User: The target is a nucleotidyltransferase domain-containing protein from a Planctomycetota bacterium, possibly just one domain of it: MQNISSVNELLNELKERLAATYGDRLDAVVLFGSEVRGDARADSDIDLLVVLRGPMDDYGIELERSLAAVYPVALRVERRVSVKLLGRRDYEQGDSPLVREVRRTGVAA

The starting binder is a nanobody, numbered sequentially along its chain: QVQLVESGGGLVQAGGSLRLSCAASGSSSRFYVTGWYRQAPGKQRELVAAIVGRGIPDYADSVKGRFTLSRDNAKNTVYLQMNSLKPEDTAVYYCNVDMFDEYWGQGTQVTVSS

Backbone model:
């Protein structure tokens, strides 16, 4: 399940759904972690970073919106999808472990 | 830390029914995703049903029409009603009741004999 063409198709579909949810607020969708490194096991999560512009609602509320957008795809491919959220400012300027991991392994849609 | 307890598994004849329960306890009462997964011997764990927030449950194609996910928020419990069971449904079933994948129950064995 680690065909790069298949991964790109999946990422594009996830981005389309998130764009429908967030509109102009959606800054980036980044796939990262073991799926991108090529060491993902068949049962590994699909790790996504969702980057939003402008003010964010409560983290839990924004996370629920993102999950509602992506879980139909997760069910179709029968894999877990793990979502992280950041504001654009934190993504561009931050130096957290999450940001470091995404810079090291991430593929933007 | 969330603690998950799955129950309701067992041995059943093909065509039979089982109802699984997933009760969650711990410091977090917030459930963004509630899902059921299954893992058969030698296979990967796969997602079979999920509900996000207060939305409508959704299902993998392999169980659609046969399994029904429901949620009792007052009891902090999620149920998976499994009807028309097939030998292919034999697996350990796990629930996940949080947005993070680190919270897994012990699982409950479902065995469907032909």
């Amino acid at each position: 399940m680690q065909n790069i063409s298949s991964v790109n198709e999946l990422l594009n579909e996830l981005k389309e759904r998130l764009a429908a949810t967030y509109g102009d607020r959606l800054d980036a969708v980044v796939l990262f972690g073991s799926e991108v490194r090529g060491d993902a096991r068949a049962d590994s999560d699909i790790d996504l970073l969702v980057v939003l512009r402008g003010p964010m609602d409560d983290y839990g509320i924004e996370l629920e919106r993102s999950l509602a957008a992506v879980y139909p795809v997760a069910l179709r491919v029968e894999r877990r999808v793990s979502v992280k959220l950041l504001g654009r400012r934190d993504y561009e300027q931050g130096d957290s472990p999450l940001v470091r991991e995404v810079r090291r392994t991430g593929v933007a849609a | 830390q969330v603690q998950l307890v799955e129950s309701g598994g067992g041995l059943v004849q093909a065509g039979g029914s089982l109802r699984l329960s997933c009760a969650a306890s711990g410091s977090s009462s917030r459930f963004y995703v509630t899902g059921w997964y299954r893992q058969a011997p030698g296979k990967q764990r796969e997602l079979v049903a999920a509900i996000v927030g207060r939305g409508i449950p959704d299902y993998a194609d392999s169980v659609k029409g046969r399994f029904t996910l429901s949620r009792d928020n007052a009891k902090n419990t999620v149920y998976l009603q499994m009807n028309s069971l097939k030998p292919e449904d034999t697996a350990v079933y796990y629930c996940n009741v949080d947005m993070f994948d680190e919270y897994w129950g012990q699982g409950t064995q479902v065995t469907v004999s032909s």

Where does it sit?

Model: It covers a helical stretch of the target, including L67, Y71 and L75, and loops bearing A42, E78 and R80. CDR1 and CDR2 lie against the helical part, while the framework and CDR3 reach the loops. All structures and binding effects here are computed, not measured, and may be mistaken.

User: What does I56E do?

Model: It is expected to reduce affinity. This CDR2 residue has no stable target contact, so contacts don't explain why the glutamate variant cannot be placed reliably.

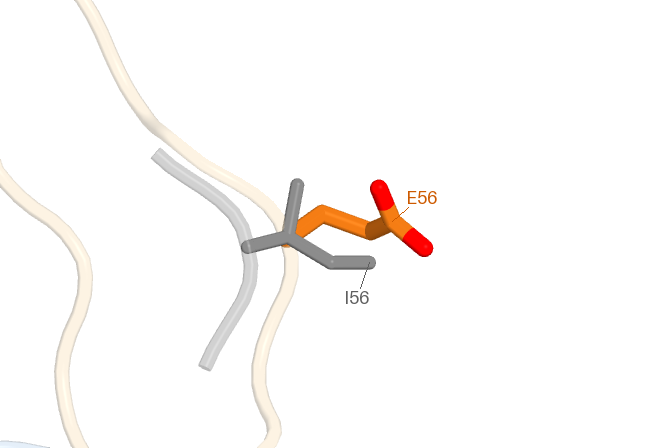
I56E has no target residue nearby; close-ups show old side chains in gray, new ones in orange and target residues in blue. Dashes in these pictures mark polar contacts in a single prediction; a bond that most other predictions lack is treated as absent in the text.

User: And R30K/A50M/D101W?

Model: The predicted effect is negative, and the pose is uncertain. In the parent, binder A50 rests against target Y71 and L75, and D101's backbone hydrogen-bonds to target R80. Larger side chains might crowd either spot.

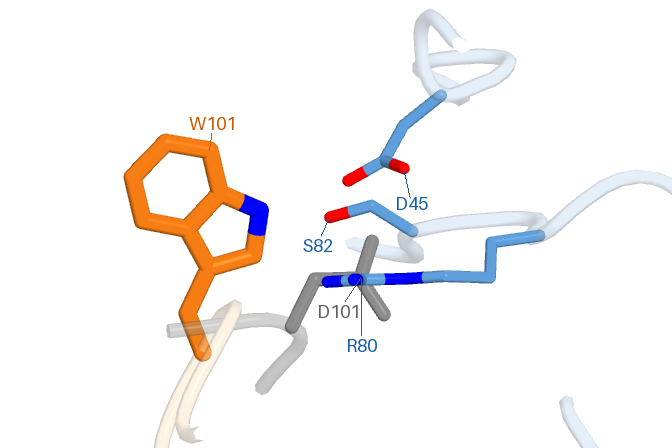
D101W, overlaid on the parent's pose, with target D45, R80 and S82.

User: How about V33R/D58V/F100K?

Model: Predicted binding is reduced, with no dependable pose. Arginine puts a charge where binder V33 meets the target's hydrophobic L67 and Y71, a plausible cost, though the other mutations may contribute.

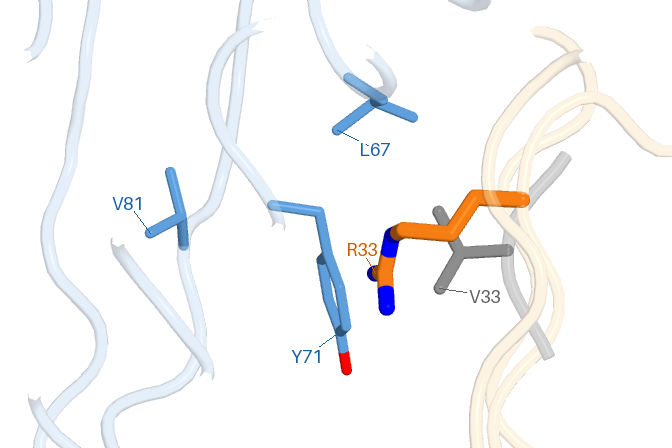
V33R with target L67, Y71 and V81.

User: G53L?

Model: This is computed to be unfavorable. Binder G53 only grazes target E64, and the variant's placement is unclear; perhaps leucine needs too much room.

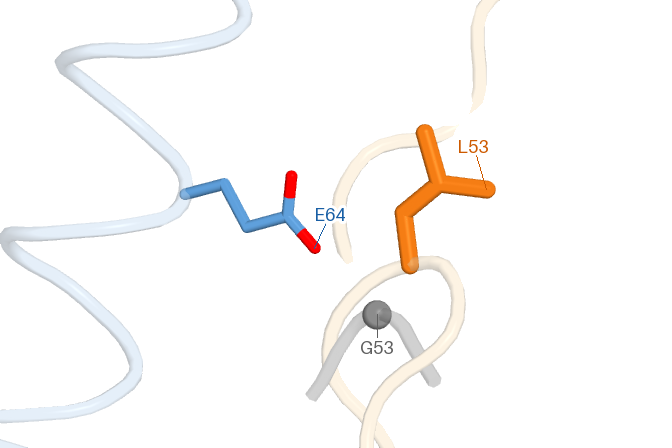
G53L beside target E64.

User: What about V52Y?

Model: The predicted effect is negative. Binder V52 nestles among target L67, A68 and Y71. Tyrosine yields no trustworthy pose, suggesting that its ring is too large there.

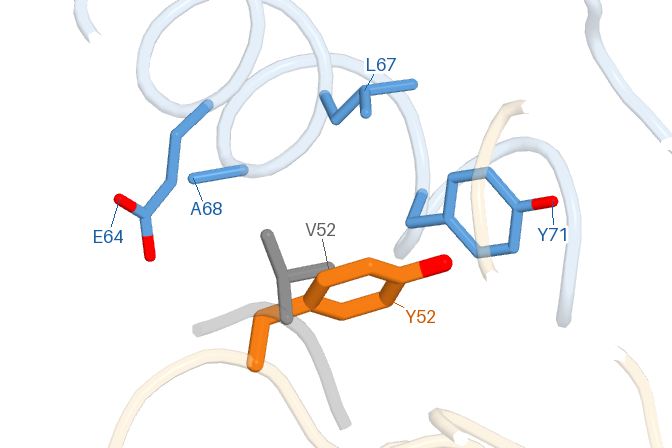
V52Y, overlaid on the parent's pose, with target E64, L67, A68 and Y71.

User: And D101E?

Model: Predicted binding is greatly improved, making this candidate the parent. The CDR3 residue loses its backbone hydrogen bond to target R80 and gains no lasting contact, so its own contacts don't explain the benefit.

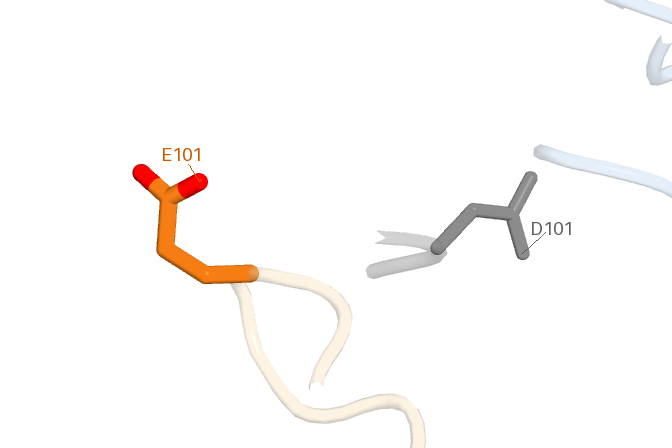
D101E, with the old binder overlaid on the new pose and no target residue nearby.

User: What happens with R30M/Y32S/V33M?

Model: It is expected to reduce affinity sharply, and no convincing pose emerges. These CDR1 mutations remove R30's salt bridge to target E64 and Y32's ring from target G60 and L63, while altering the side chain against target L67 and Y71. Any could matter.

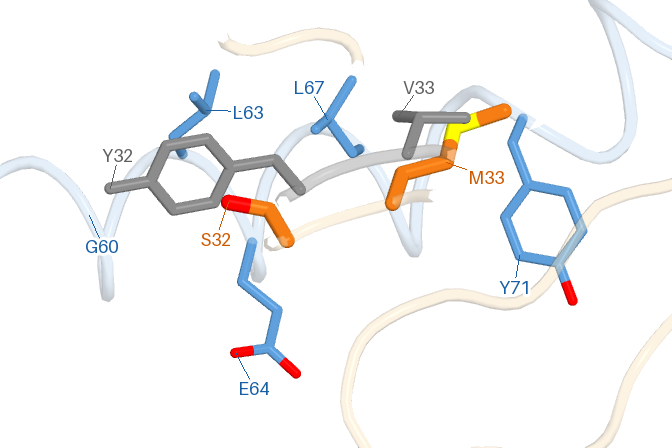
Y32S/V33M with target G60, L63, E64, L67 and Y71.

User: F31I/M99A/F100G?

Model: The predicted effect is positive, and this becomes the parent, retaining D101E. None of the new residues holds a steady contact, and F100's packing on target Y59 disappears. Elsewhere, binder R30 gains target G60 and Y32 gains target E64, while Q44 leaves target D43. Smaller side chains may let CDR1 settle closer, but no single mutation can be credited.

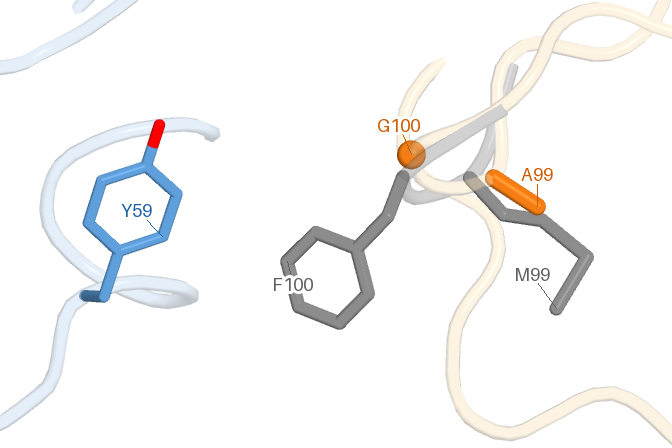
M99A/F100G with target Y59.

User: How does G53A fare?

Model: Predicted binding is essentially unchanged, so the parent stays. Alanine packs against target E64, and binder R30 adds a salt bridge to target D58. A methyl group apparently fits where leucine may not.

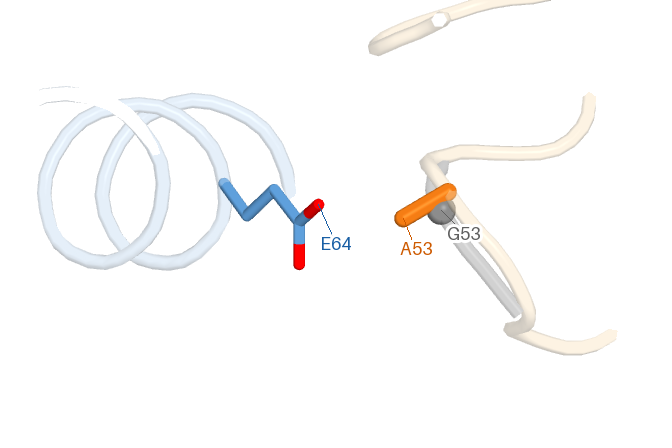
G53A beside target E64.

User: And R30D/A50I/Y59M?

Model: The combination is computed to be highly unfavorable. Binder I50 still touches target Y71 and L75, and position 59 remains peripheral. Aspartate at 30, however, loses target G60 and the E64 salt bridge, and binder Y32 leaves target L67. Charge reversal near an acidic patch is a likely contributor.

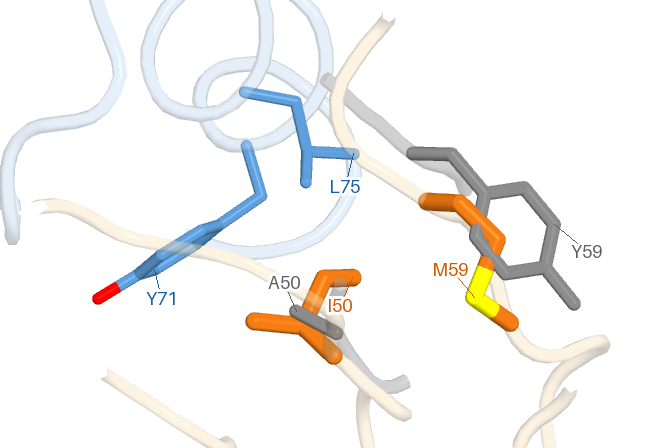
A50I/Y59M with target Y71 and L75.

User: What about R30E/G53V/D98K?

Model: Predicted binding is greatly reduced, with no reliable placement. The parent's salt bridges from R30 to target E64 and from D98 to target R80 would both become like-charge pairs. Valine may also crowd position 53.

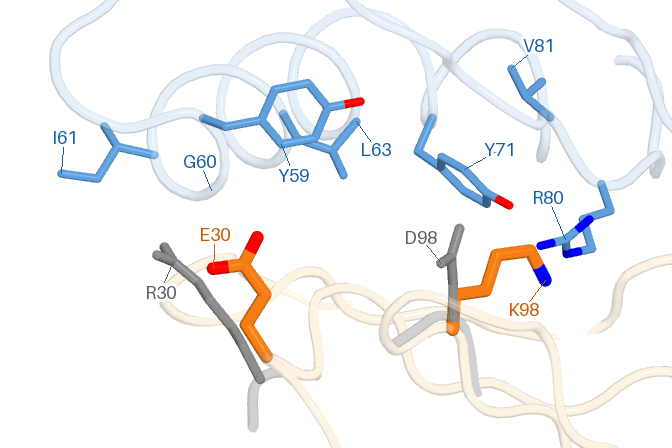
R30E/D98K, overlaid on the parent's pose, with target residues including G60, I61 and R80.

User: A50I/V52F/Y59I?

Model: The predicted effect is strongly negative. Binder I50 keeps its partners, but F52 loses target L67. CDR1 loosens too: R30, Y32 and V33 lose target G60, L67 and Y71, respectively. Extra bulk in CDR2 may push the binder off the helix.

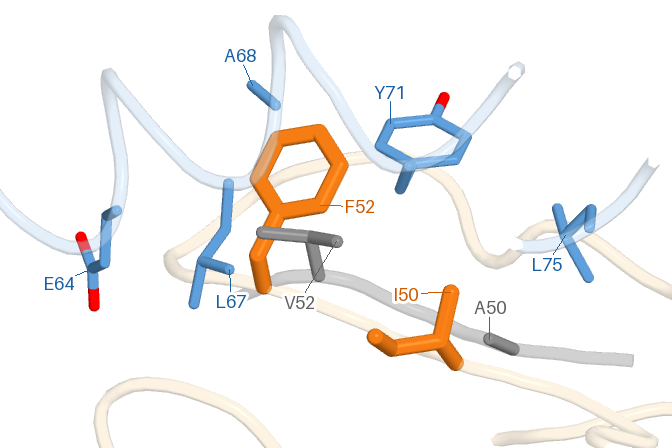
A50I/V52F with target E64, L67, A68, Y71 and L75.

User: What does E102K do?

Model: It is expected to reduce affinity substantially. Binder E102 packs and forms a salt bridge with target R80, despite lying near the target's acidic D45. Lysine merely brushes target D45, V81 and S82, and binder D98 also loses its bridge. Pairing with R80 appears to matter more than avoiding D45.

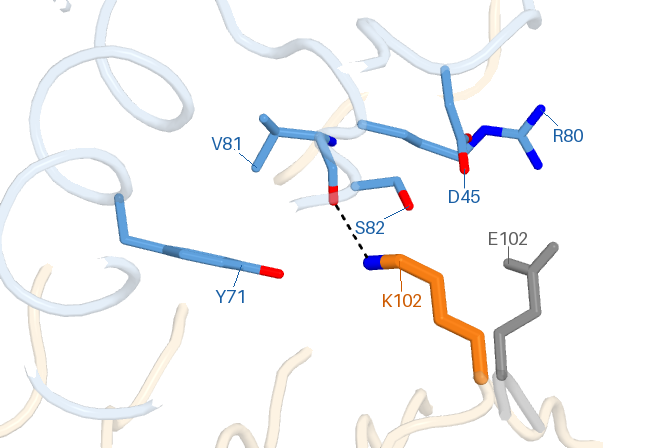
E102K with target residues including D45, R80, V81 and S82.

User: And R30H/A50R/G53H?

Model: This is computed to be very unfavorable, leaving the pose unresolved. Histidine at 30 is a poor substitute for arginine opposite target E64, while positions 50 and 53 gain bulk. Arginine may also be ill-suited to the hydrophobic target Y71 and L75.

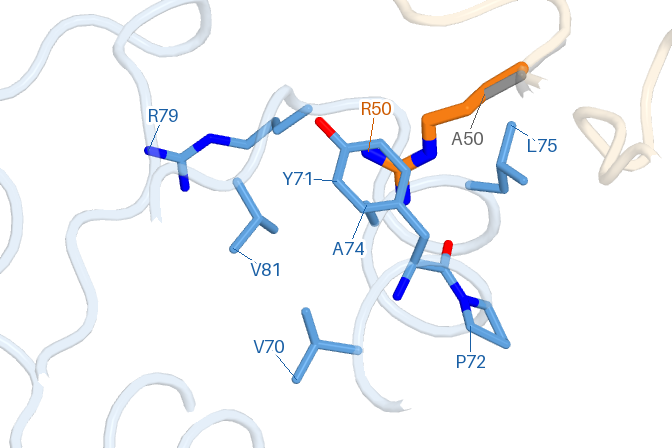
A50R, overlaid on the parent's pose, with target residues including Y71, A74 and L75.

User: How about I31F/R54V/E102G?

Model: Predicted binding is much reduced. Binder positions 31 and 54 make little or no contact either way, whereas glycine at 102 gives up the salt bridge to target R80. That fits the E102K result, although CDR1 also loses contacts with target G60 and L67.

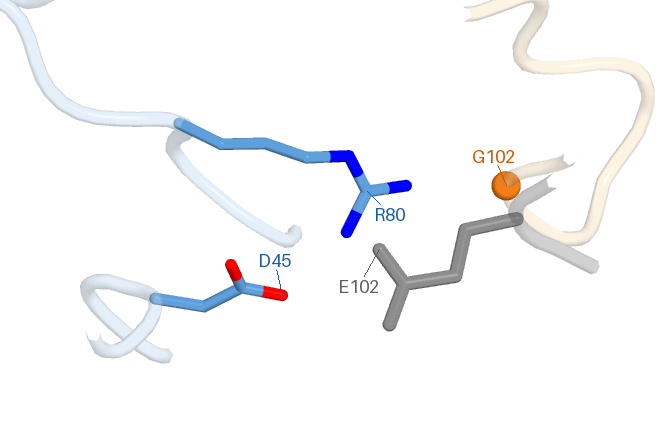
E102G with target D45 and R80.

User: V33W/V52R/G53Y?

Model: The predicted effect is severely negative, and no credible pose remains. Both binder valines sit against target L67 and Y71, so three large replacements probably overfill this part of the interface.

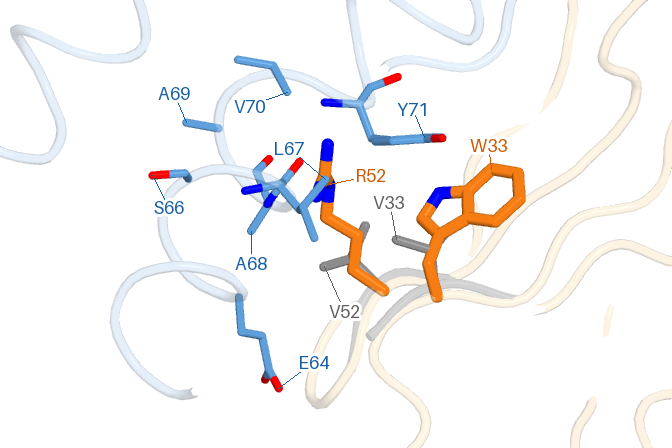
V33W/V52R, overlaid on the parent's pose, with target residues including L67, A68 and Y71.

User: And V52I?

Model: The predicted effect is about neutral, and the parent stays. Isoleucine keeps target L67, A68 and Y71, and binder R30 gains a salt bridge to target D58. A slightly larger aliphatic side chain seems tolerated.

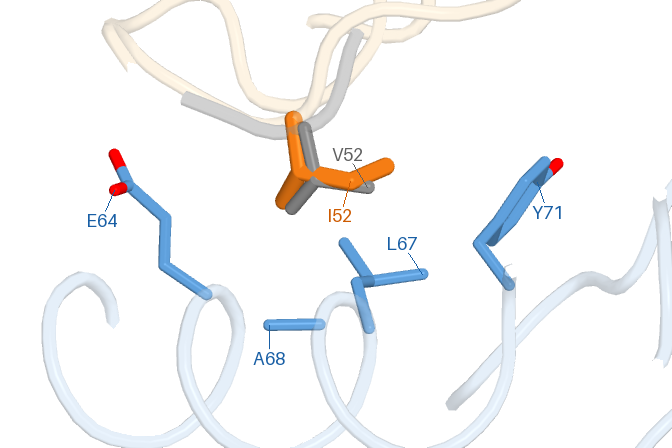
V52I with target E64, L67, A68 and Y71.

User: Which design comes out best, and what does this target want?

Model: The best carries F31I/M99A/F100G/D101E, with a confidently modelled interface and predicted binding far better than at the start: QVQLVESGGGLVQAGGSLRLSCAASGSSSRIYVTGWYRQAPGKQRELVAAIVGRGIPDYADSVKGRFTLSRDNAKNTVYLQMNSLKPEDTAVYYCNVDAGEEYWGQGTQVTVSS

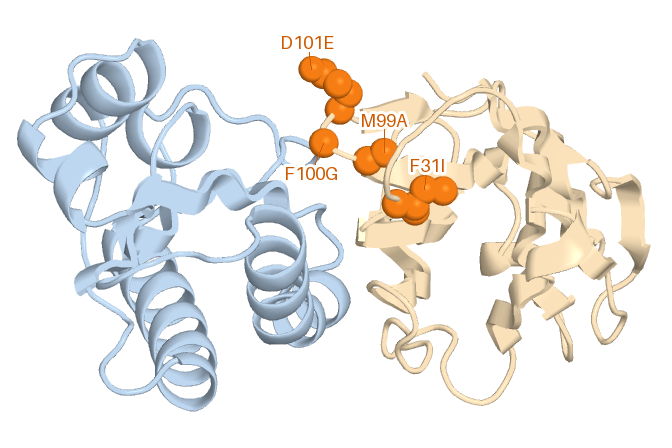
The final complex, with the target pale blue, the binder pale orange and side chains that differ from the start as orange spheres.

The predictions favor compact hydrophobic residues against target L67, A68, Y71 and L75: binder V33, A50, and valine or isoleucine at 52, with glycine or alanine at 53. Binder Y32 covers target G60, L63, E64 and L67. Framework L47, never varied, packs around target Y71 to R79 and forms a backbone hydrogen bond with E78.

Around this core, they favor complementary charges: binder R30 opposite target E64, and D98 and E102 opposite target R80. They also favor glutamate at binder 101 and, as a group, smaller residues at 31, 99 and 100, none in steady contact with the target. They disfavor bulky residues at 52 and 53 and a positive charge at 102. Enlarging 33 or 50, or reversing the charge at 30 or 98, also looks risky, though that evidence comes only from combined mutations.